Fitting a nanobody to an Enterococcus VRR-NUC protein

A tryptophan sits in a loop near the end of our target's sequence, with hydrophobic side chains and a few acidic ones nearby. The target is a VRR-NUC domain-containing protein from Enterococcus, and the binder is a nanobody that covers this patch. The structures here are modeled, so read every effect on binding as a prediction rather than a measurement.

The target: MVTDMQSEQSIQNEILIELSKKGYKAFRTNAGKVRTESGGVIKLLPKGHFDIYGYNPNDQTVFYIEVKNAKGKARPEQITFHKVLQKDGIVHGIARSAMDALMIVEEKIVGWGF

The starting nanobody: QLQLVETGGGLVKPGGSLRLSCVVSGFTVGKYAMAWVRQAPGKELEWVSSILSKYGMIYYEDSVKGRFTISTDNAKNTLYLQMSSLKPEDTAVYYCARLQRGGEPHAYWGQGTQVTVSS

Folding the sequences together gives this model.
Amino acid sequence: MVTDMQSEQSIQNEILIELSKKGYKAFRTNAGKVRTESGGVIKLLPKGHFDIYGYNPNDQTVFYIEVKNAKGKARPEQITFHKVLQKDGIVHGIARSAMDALMIVEEKIVGWGF
Amino acid sequence: QLQLVETGGGLVKPGGSLRLSCVVSGFTVGKYAMAWVRQAPGKELEWVSSILSKYGMIYYEDSVKGRFTISTDNAKNTLYLQMSSLKPEDTAVYYCARLQRGGEPHAYWGQGTQVTVSS
């Protein structure tokens, strides 16, 4: 609907709220937090800006969501991270709305938007 | 016994149109995230477009926006790529794919169909 004017921060907040309503555990990565959820290492060295990560407590699957507004594009470092996640079969993708994020997580999509 | 079979490729002049088809079996096309991916001679695979019809979600790579249209037909269990205003740069093998889901070892691919845009 009105997506071109919505800030990335606002979209991020909506994603976190809607994932929480569905019982998922999700967290921002922007506040200097480093987490390894899948037994792999997510070293944010010096790039790799996936904005949200989390897991489904019912089946212990992890997910990574990169948030973009309508105009945003994946950076080369994000494409590299995508390829690693894809090889490992880890749920991830680019979300431009809360609906995108829910779809990626609910349908367990690997590599949406890449 | 998943199977994806692409057809509809061929030789076409610049400015022309083609419709690619991908008939799938073993799953319902509209219920899974599907994509068209292409590979030009000597180049890496390039994502073209993705669709998840169940959610009405469609995305295109920038260079094809406005020229290509992705769609599905559940009655025929077929994924389509309608290509128009074709350019020599669109020359590639086009693959139909069902995107990998979490826990699956890989995505599922068709064999590809050749599209050649040339004078």

Numbering runs sequentially along each chain rather than by an antibody scheme, and that tryptophan is target W112. Mutations are always in the nanobody. Each variant is built on, and compared with, the best design so far, which we call the incumbent.

In CDR3, Q100 packs against target V110 and hydrogen bonds to the backbone of target Q86, while the main chains of Q100 and G102 pair with those of target V110 and K108. What is your call on Q100S with G102Y: keep, cut, or indifferent? Indifferent; predicted binding is flat, and the starting design stays. Both backbone pairings survive, S100 bonds to Q86, and Y102 lies against target T61 and K108. Those additions, along with new salt bridges elsewhere, may offset the lost packing at V110.

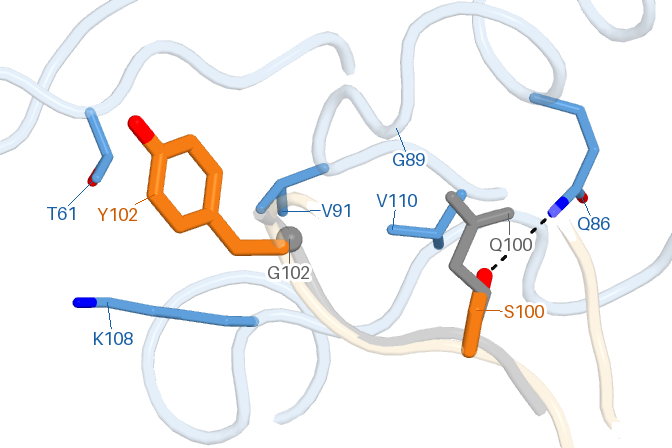
Q100S and G102Y near target Q86, K108 and V110, with old side chains in gray, new ones in orange and target residues in blue. Throughout, dashed lines are the polar contacts of just the one model drawn; the text goes by what most predictions agree on, which may be fewer bonds.

I51, in CDR2, only grazes target W112. Does the I51E variant hold the target more tightly? Seemingly not; its modeled grip stays similar, and the mutation is left behind. Glutamate makes the same marginal contact, suggesting that this side chain contributes little to the interface.

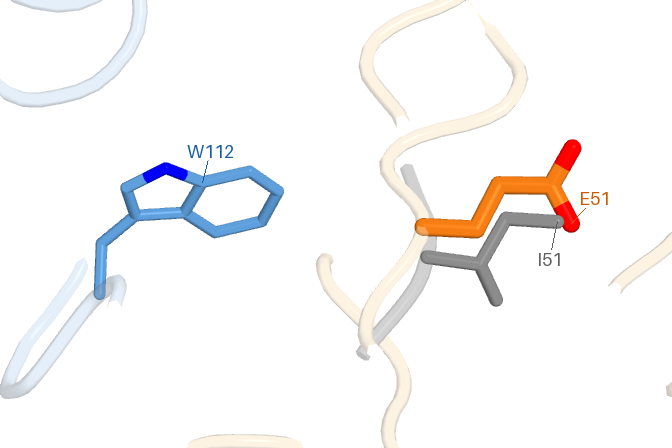
I51E beside target W112.

Is Q100K, which replaces the glutamine touching target Q86 and V110, tolerated without loss of affinity? No, predicted affinity drops. Lysine keeps those contacts, but nanobody G103 loses its backbone hydrogen bond to target G89. Other contacts are gained, so the cause is unclear.

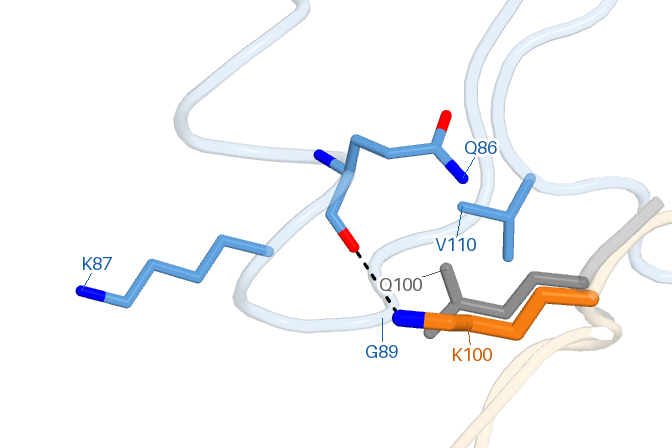
Q100K among target Q86, K87, G89 and V110.

Nanobody R101 hydrogen bonds to the backbone of target E107. Claim: the R101W variant and the incumbent bind about equally. True or false? False; the variant is predicted to bind worse, and the model cannot place it reliably. A rigid indole probably cannot reproduce the bond made by a long, flexible arginine.

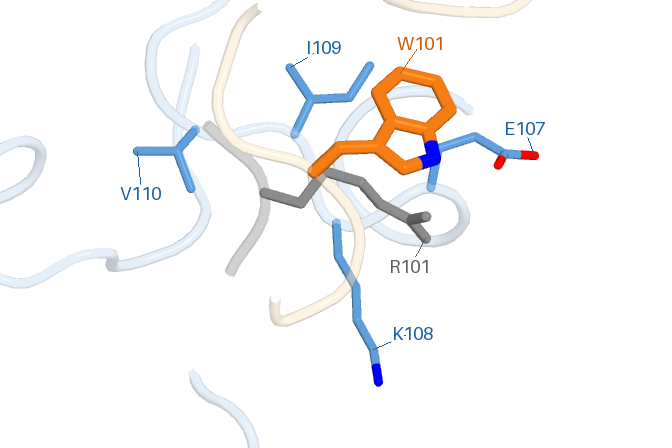
R101W alongside target E107 through V110.

M57, in CDR2, rests on D100 and M103 in a target helix. Would you keep M57L, cut it, or shrug? Shrug; computed binding is level, so methionine stays. Leucine keeps M103 and trades D100 for target M99, as though either hydrophobic side chain covers this surface adequately.

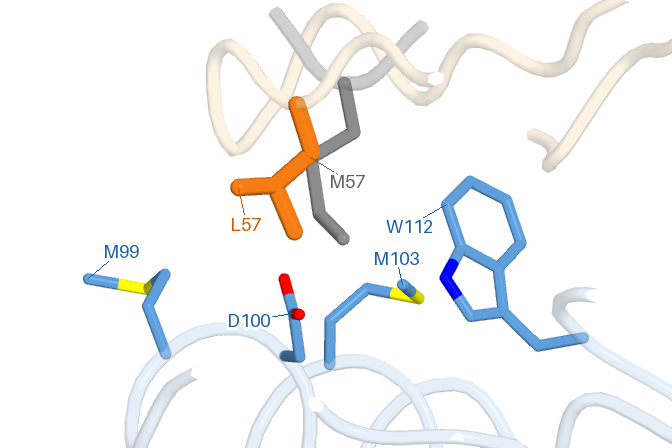
M57L near target M99, D100 and M103.

Q100T puts a shorter polar residue in place of the glutamine that reaches target Q86 and V110. Does this variant hold on more tightly? Seemingly not; its predicted grip loosens, and no dependable binding geometry emerges. Threonine branches right beside the backbone, which may disturb the main-chain pairing with V110.

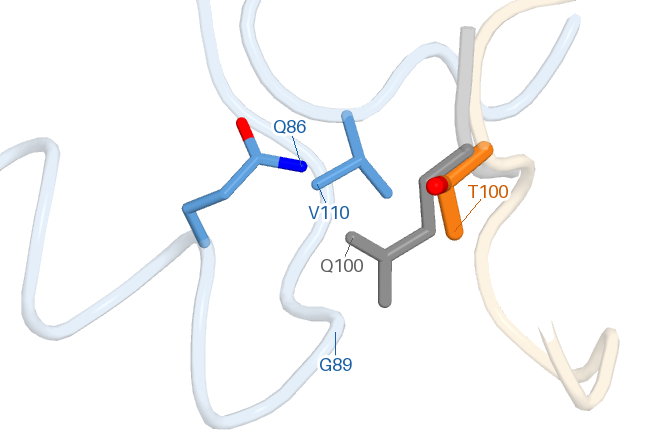
Q100T with target Q86, G89 and V110.

L99, in CDR3, nestles against target I109 and W112. Is L99E tolerated? No, predicted affinity falls sharply. There is no trustworthy complex to inspect, but pressing a carboxylate against these nonpolar side chains would likely strip away its water and offer nothing in return.

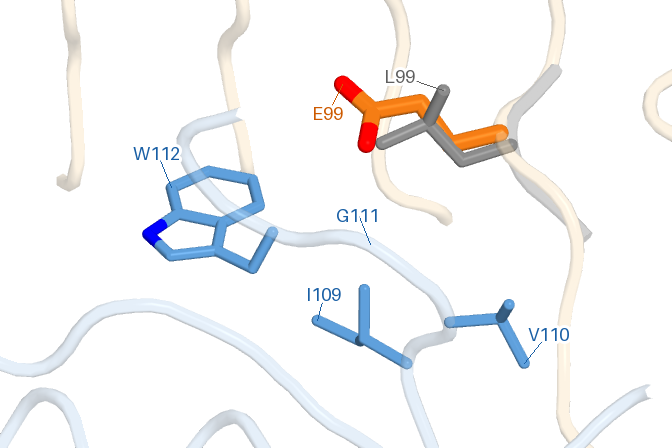
L99E facing target I109 and W112.

Q100I makes the residue beside target V110 hydrophobic and removes the amide near target Q86. True or false: this variant and the incumbent bind about equally? False; it is predicted to bind far worse, with no settled placement. Isoleucine shares threonine's early branch and has no polar group, and both features may count against it.

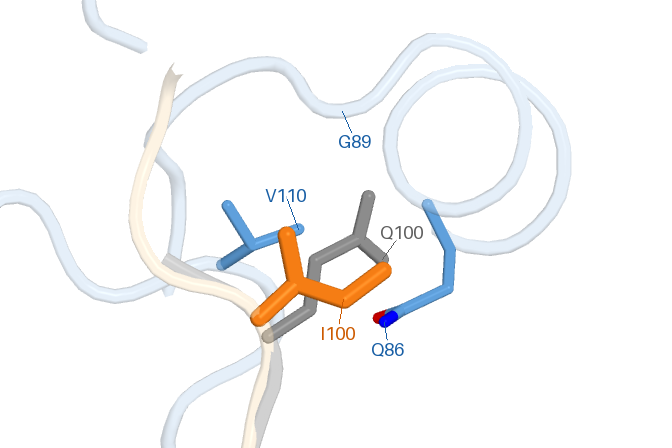
Q100I with target Q86, G89 and V110.

Little A33, in CDR1, sits against target I109 and W112, while R101 bonds to the backbone of target E107. Keep, cut, or indifferent on A33K with R101V? Cut; computed binding is much worse, and the complex becomes uncertain. Lysine plausibly crowds a hydrophobic contact, and valine cannot make arginine's side-chain hydrogen bonds, but we cannot divide the blame.

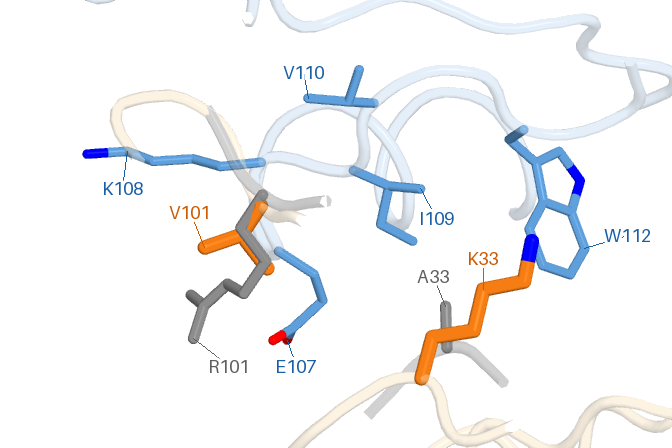
A33K and R101V near target E107, I109 and W112.

Nanobody I51 brushes target W112, and its neighbor L52 leans on target M103 and E107. Does I51V with L52G tighten the hold? Seemingly not; the predicted grip is similar, and the incumbent stands. The nanobody shifts, so that its S53 hydrogen bonds to E107 while its K54 loses a salt bridge to the same residue. This rearrangement may compensate for the missing leucine.

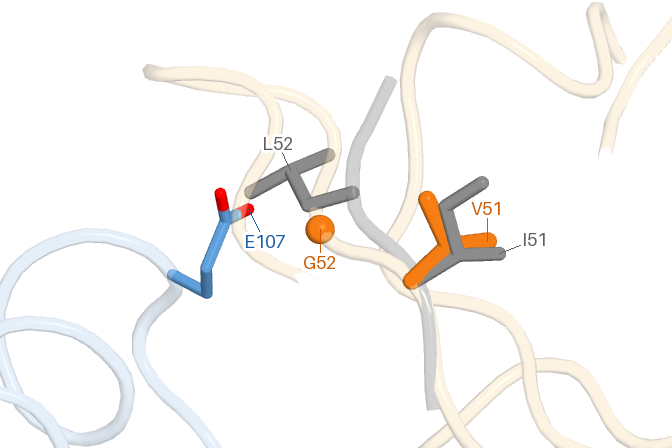
L52G and I51V near target E107, with the old binder overlaid on the new pose.

Q100 and G102 pair with the target backbone at V110 and K108. Are Q100Y and G102Y tolerated together? No, much of the predicted affinity is lost, along with any reliable pose. The earlier Q100S and G102Y variant held level and differs only at position 100, which implicates Y100. Its ring may be too bulky there.

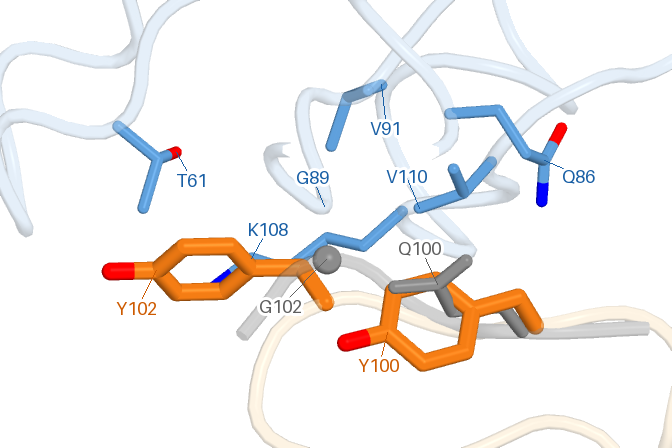
Q100Y and G102Y near target Q86, K108 and V110.

G102A adds a methyl group to the glycine whose backbone bonds to target K108. Claim: this variant and the incumbent bind about equally. True or false? False; it is predicted to bind better and becomes the incumbent. The K108 bond persists, while nanobody L52 loses contact with target M103 and nanobody G103 loses its bond to target G89. The contacts do not explain the gain, though alanine may stiffen the loop in a useful shape.

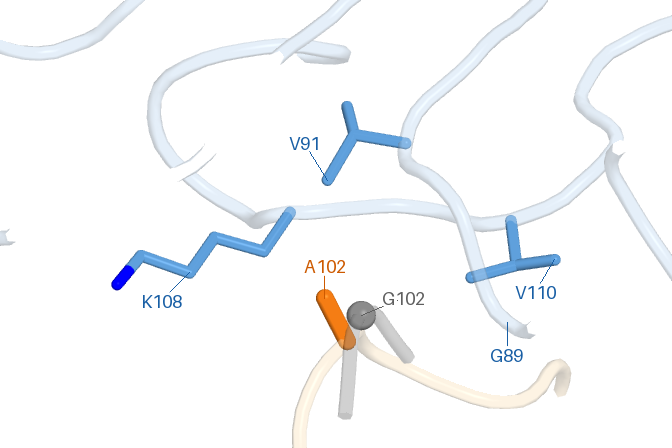
G102A among target G89, V91, K108 and V110.

In this incumbent, K54 only skims target E107, and Q100 still packs and pairs with target V110. What is the call on K54Y with Q100Y? Cut; predicted binding is far worse, and no convincing complex forms. Y100 is again the suspect, although Y54 could contribute.

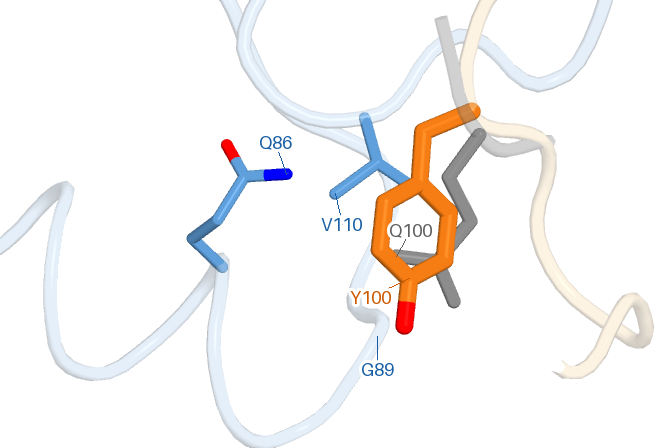
Q100Y with target Q86, G89 and V110.

Nanobody L52 now rests on target W112, and A102 holds the backbone bond to target K108. Does L52D with A102V grip more tightly? Seemingly not; the modeled grip loosens. V102 adds packing against target T61, V91 and K108. D52 touches target M103 and W112 but brings a negative charge close to target E107, which loses its hydrogen bond from nanobody Y55. Repulsion is a likely reason, though neither mutation is tested alone.

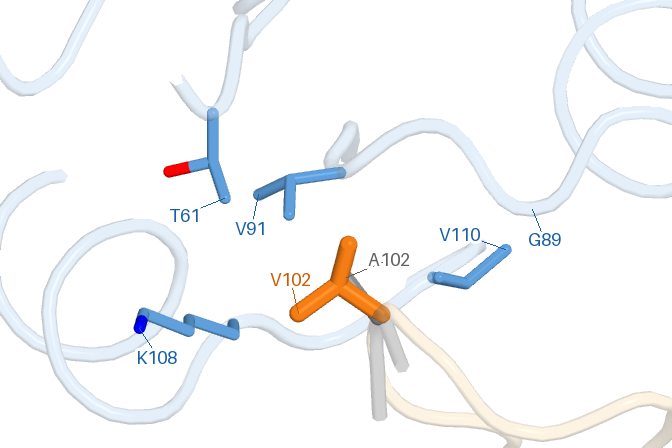
A102V near target T61, V91 and K108.

K31, in CDR1, makes glancing contact with target E107, while L52 lies on target W112. Is K31S with L52F tolerated without loss of affinity? Yes, and predicted affinity even improves, so both join G102A in the incumbent. S31 has no consistent target contact, whereas F52 spans target M103, E107, I109 and W112. The broad ring filling space between helix and loop is an attractive explanation, but the gain belongs to the pair.

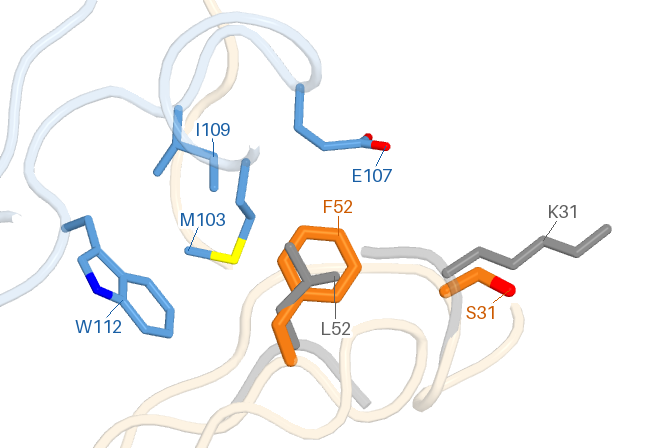
L52F and K31S with target M103, E107, I109 and W112.

The incumbent's K54 forms a salt bridge with target E107, and its Y59 covers target R96, D100 and W112, hydrogen bonding to D100. True or false: K54R with Y59Q binds about as well as the incumbent? True, by prediction, and neither is carried forward. Arginine preserves the salt bridge. Q59 stays against W112 and hydrogen bonds to it and to the backbone of target I94, perhaps replacing what tyrosine supplied.

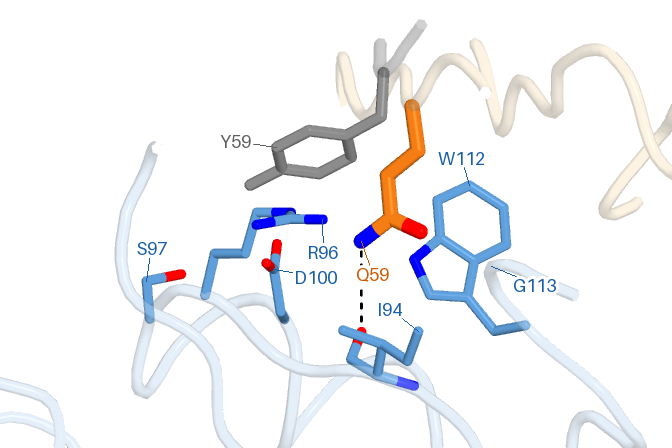
Y59Q near target I94, R96, D100 and W112.

F52H swaps the ring touching target M103, E107, I109 and W112 for a smaller, more polar one. Does it hold on more tightly? Seemingly not; the computed grip stays similar, and phenylalanine remains. Histidine keeps M103 and W112, which suggests that the other contacts are dispensable.

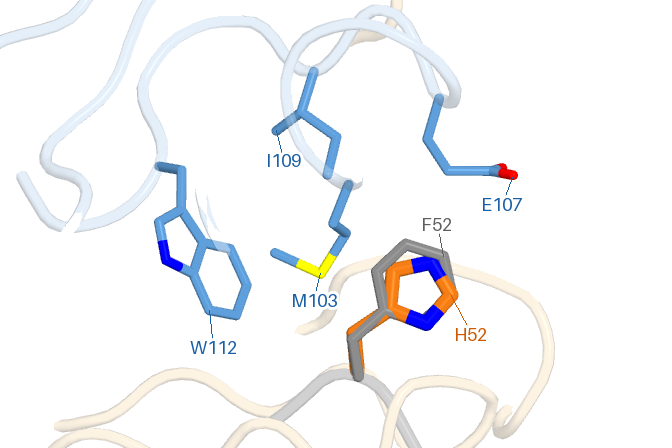
F52H amid target M103, E107, I109 and W112.

The best design overall carries K31S, L52F and G102A. It has a confidently modeled interface and is predicted to bind far better than the start.

Its sequence: QLQLVETGGGLVKPGGSLRLSCVVSGFTVGSYAMAWVRQAPGKELEWVSSIFSKYGMIYYEDSVKGRFTISTDNAKNTLYLQMSSLKPEDTAVYYCARLQRAGEPHAYWGQGTQVTVSS

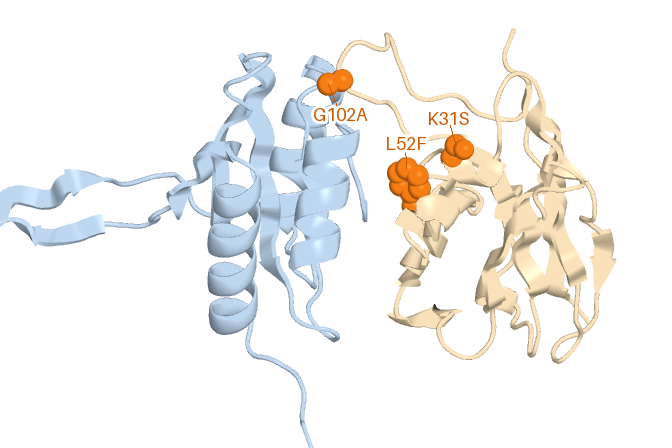
The final complex, with the target in pale blue, the binder in pale orange and side chains that differ from the start as orange spheres.

So what does this target want? The predictions favor nonpolar cover for target I109 and W112, supplied by nanobody A33, L99 and F52, with histidine a comparable ring at 52. Along the target helix, they favor methionine or leucine at nanobody position 57, a positive residue at 54 alongside Y55 to meet target E107, and a side chain at 59 that can both pack and hydrogen bond.

In CDR3, they favor backbone pairing with target K108 and V110, supported by glutamine at 100, arginine at 101 and alanine at 102. Serine at 100 holds level when paired with G102Y, but lysine, threonine, isoleucine and tyrosine are best avoided there, as are glutamate at 99 and tryptophan at 101. With less certainty, because they come from paired mutations, the predictions also discourage a long charged residue at 33 and an acid at 52, next to target E107.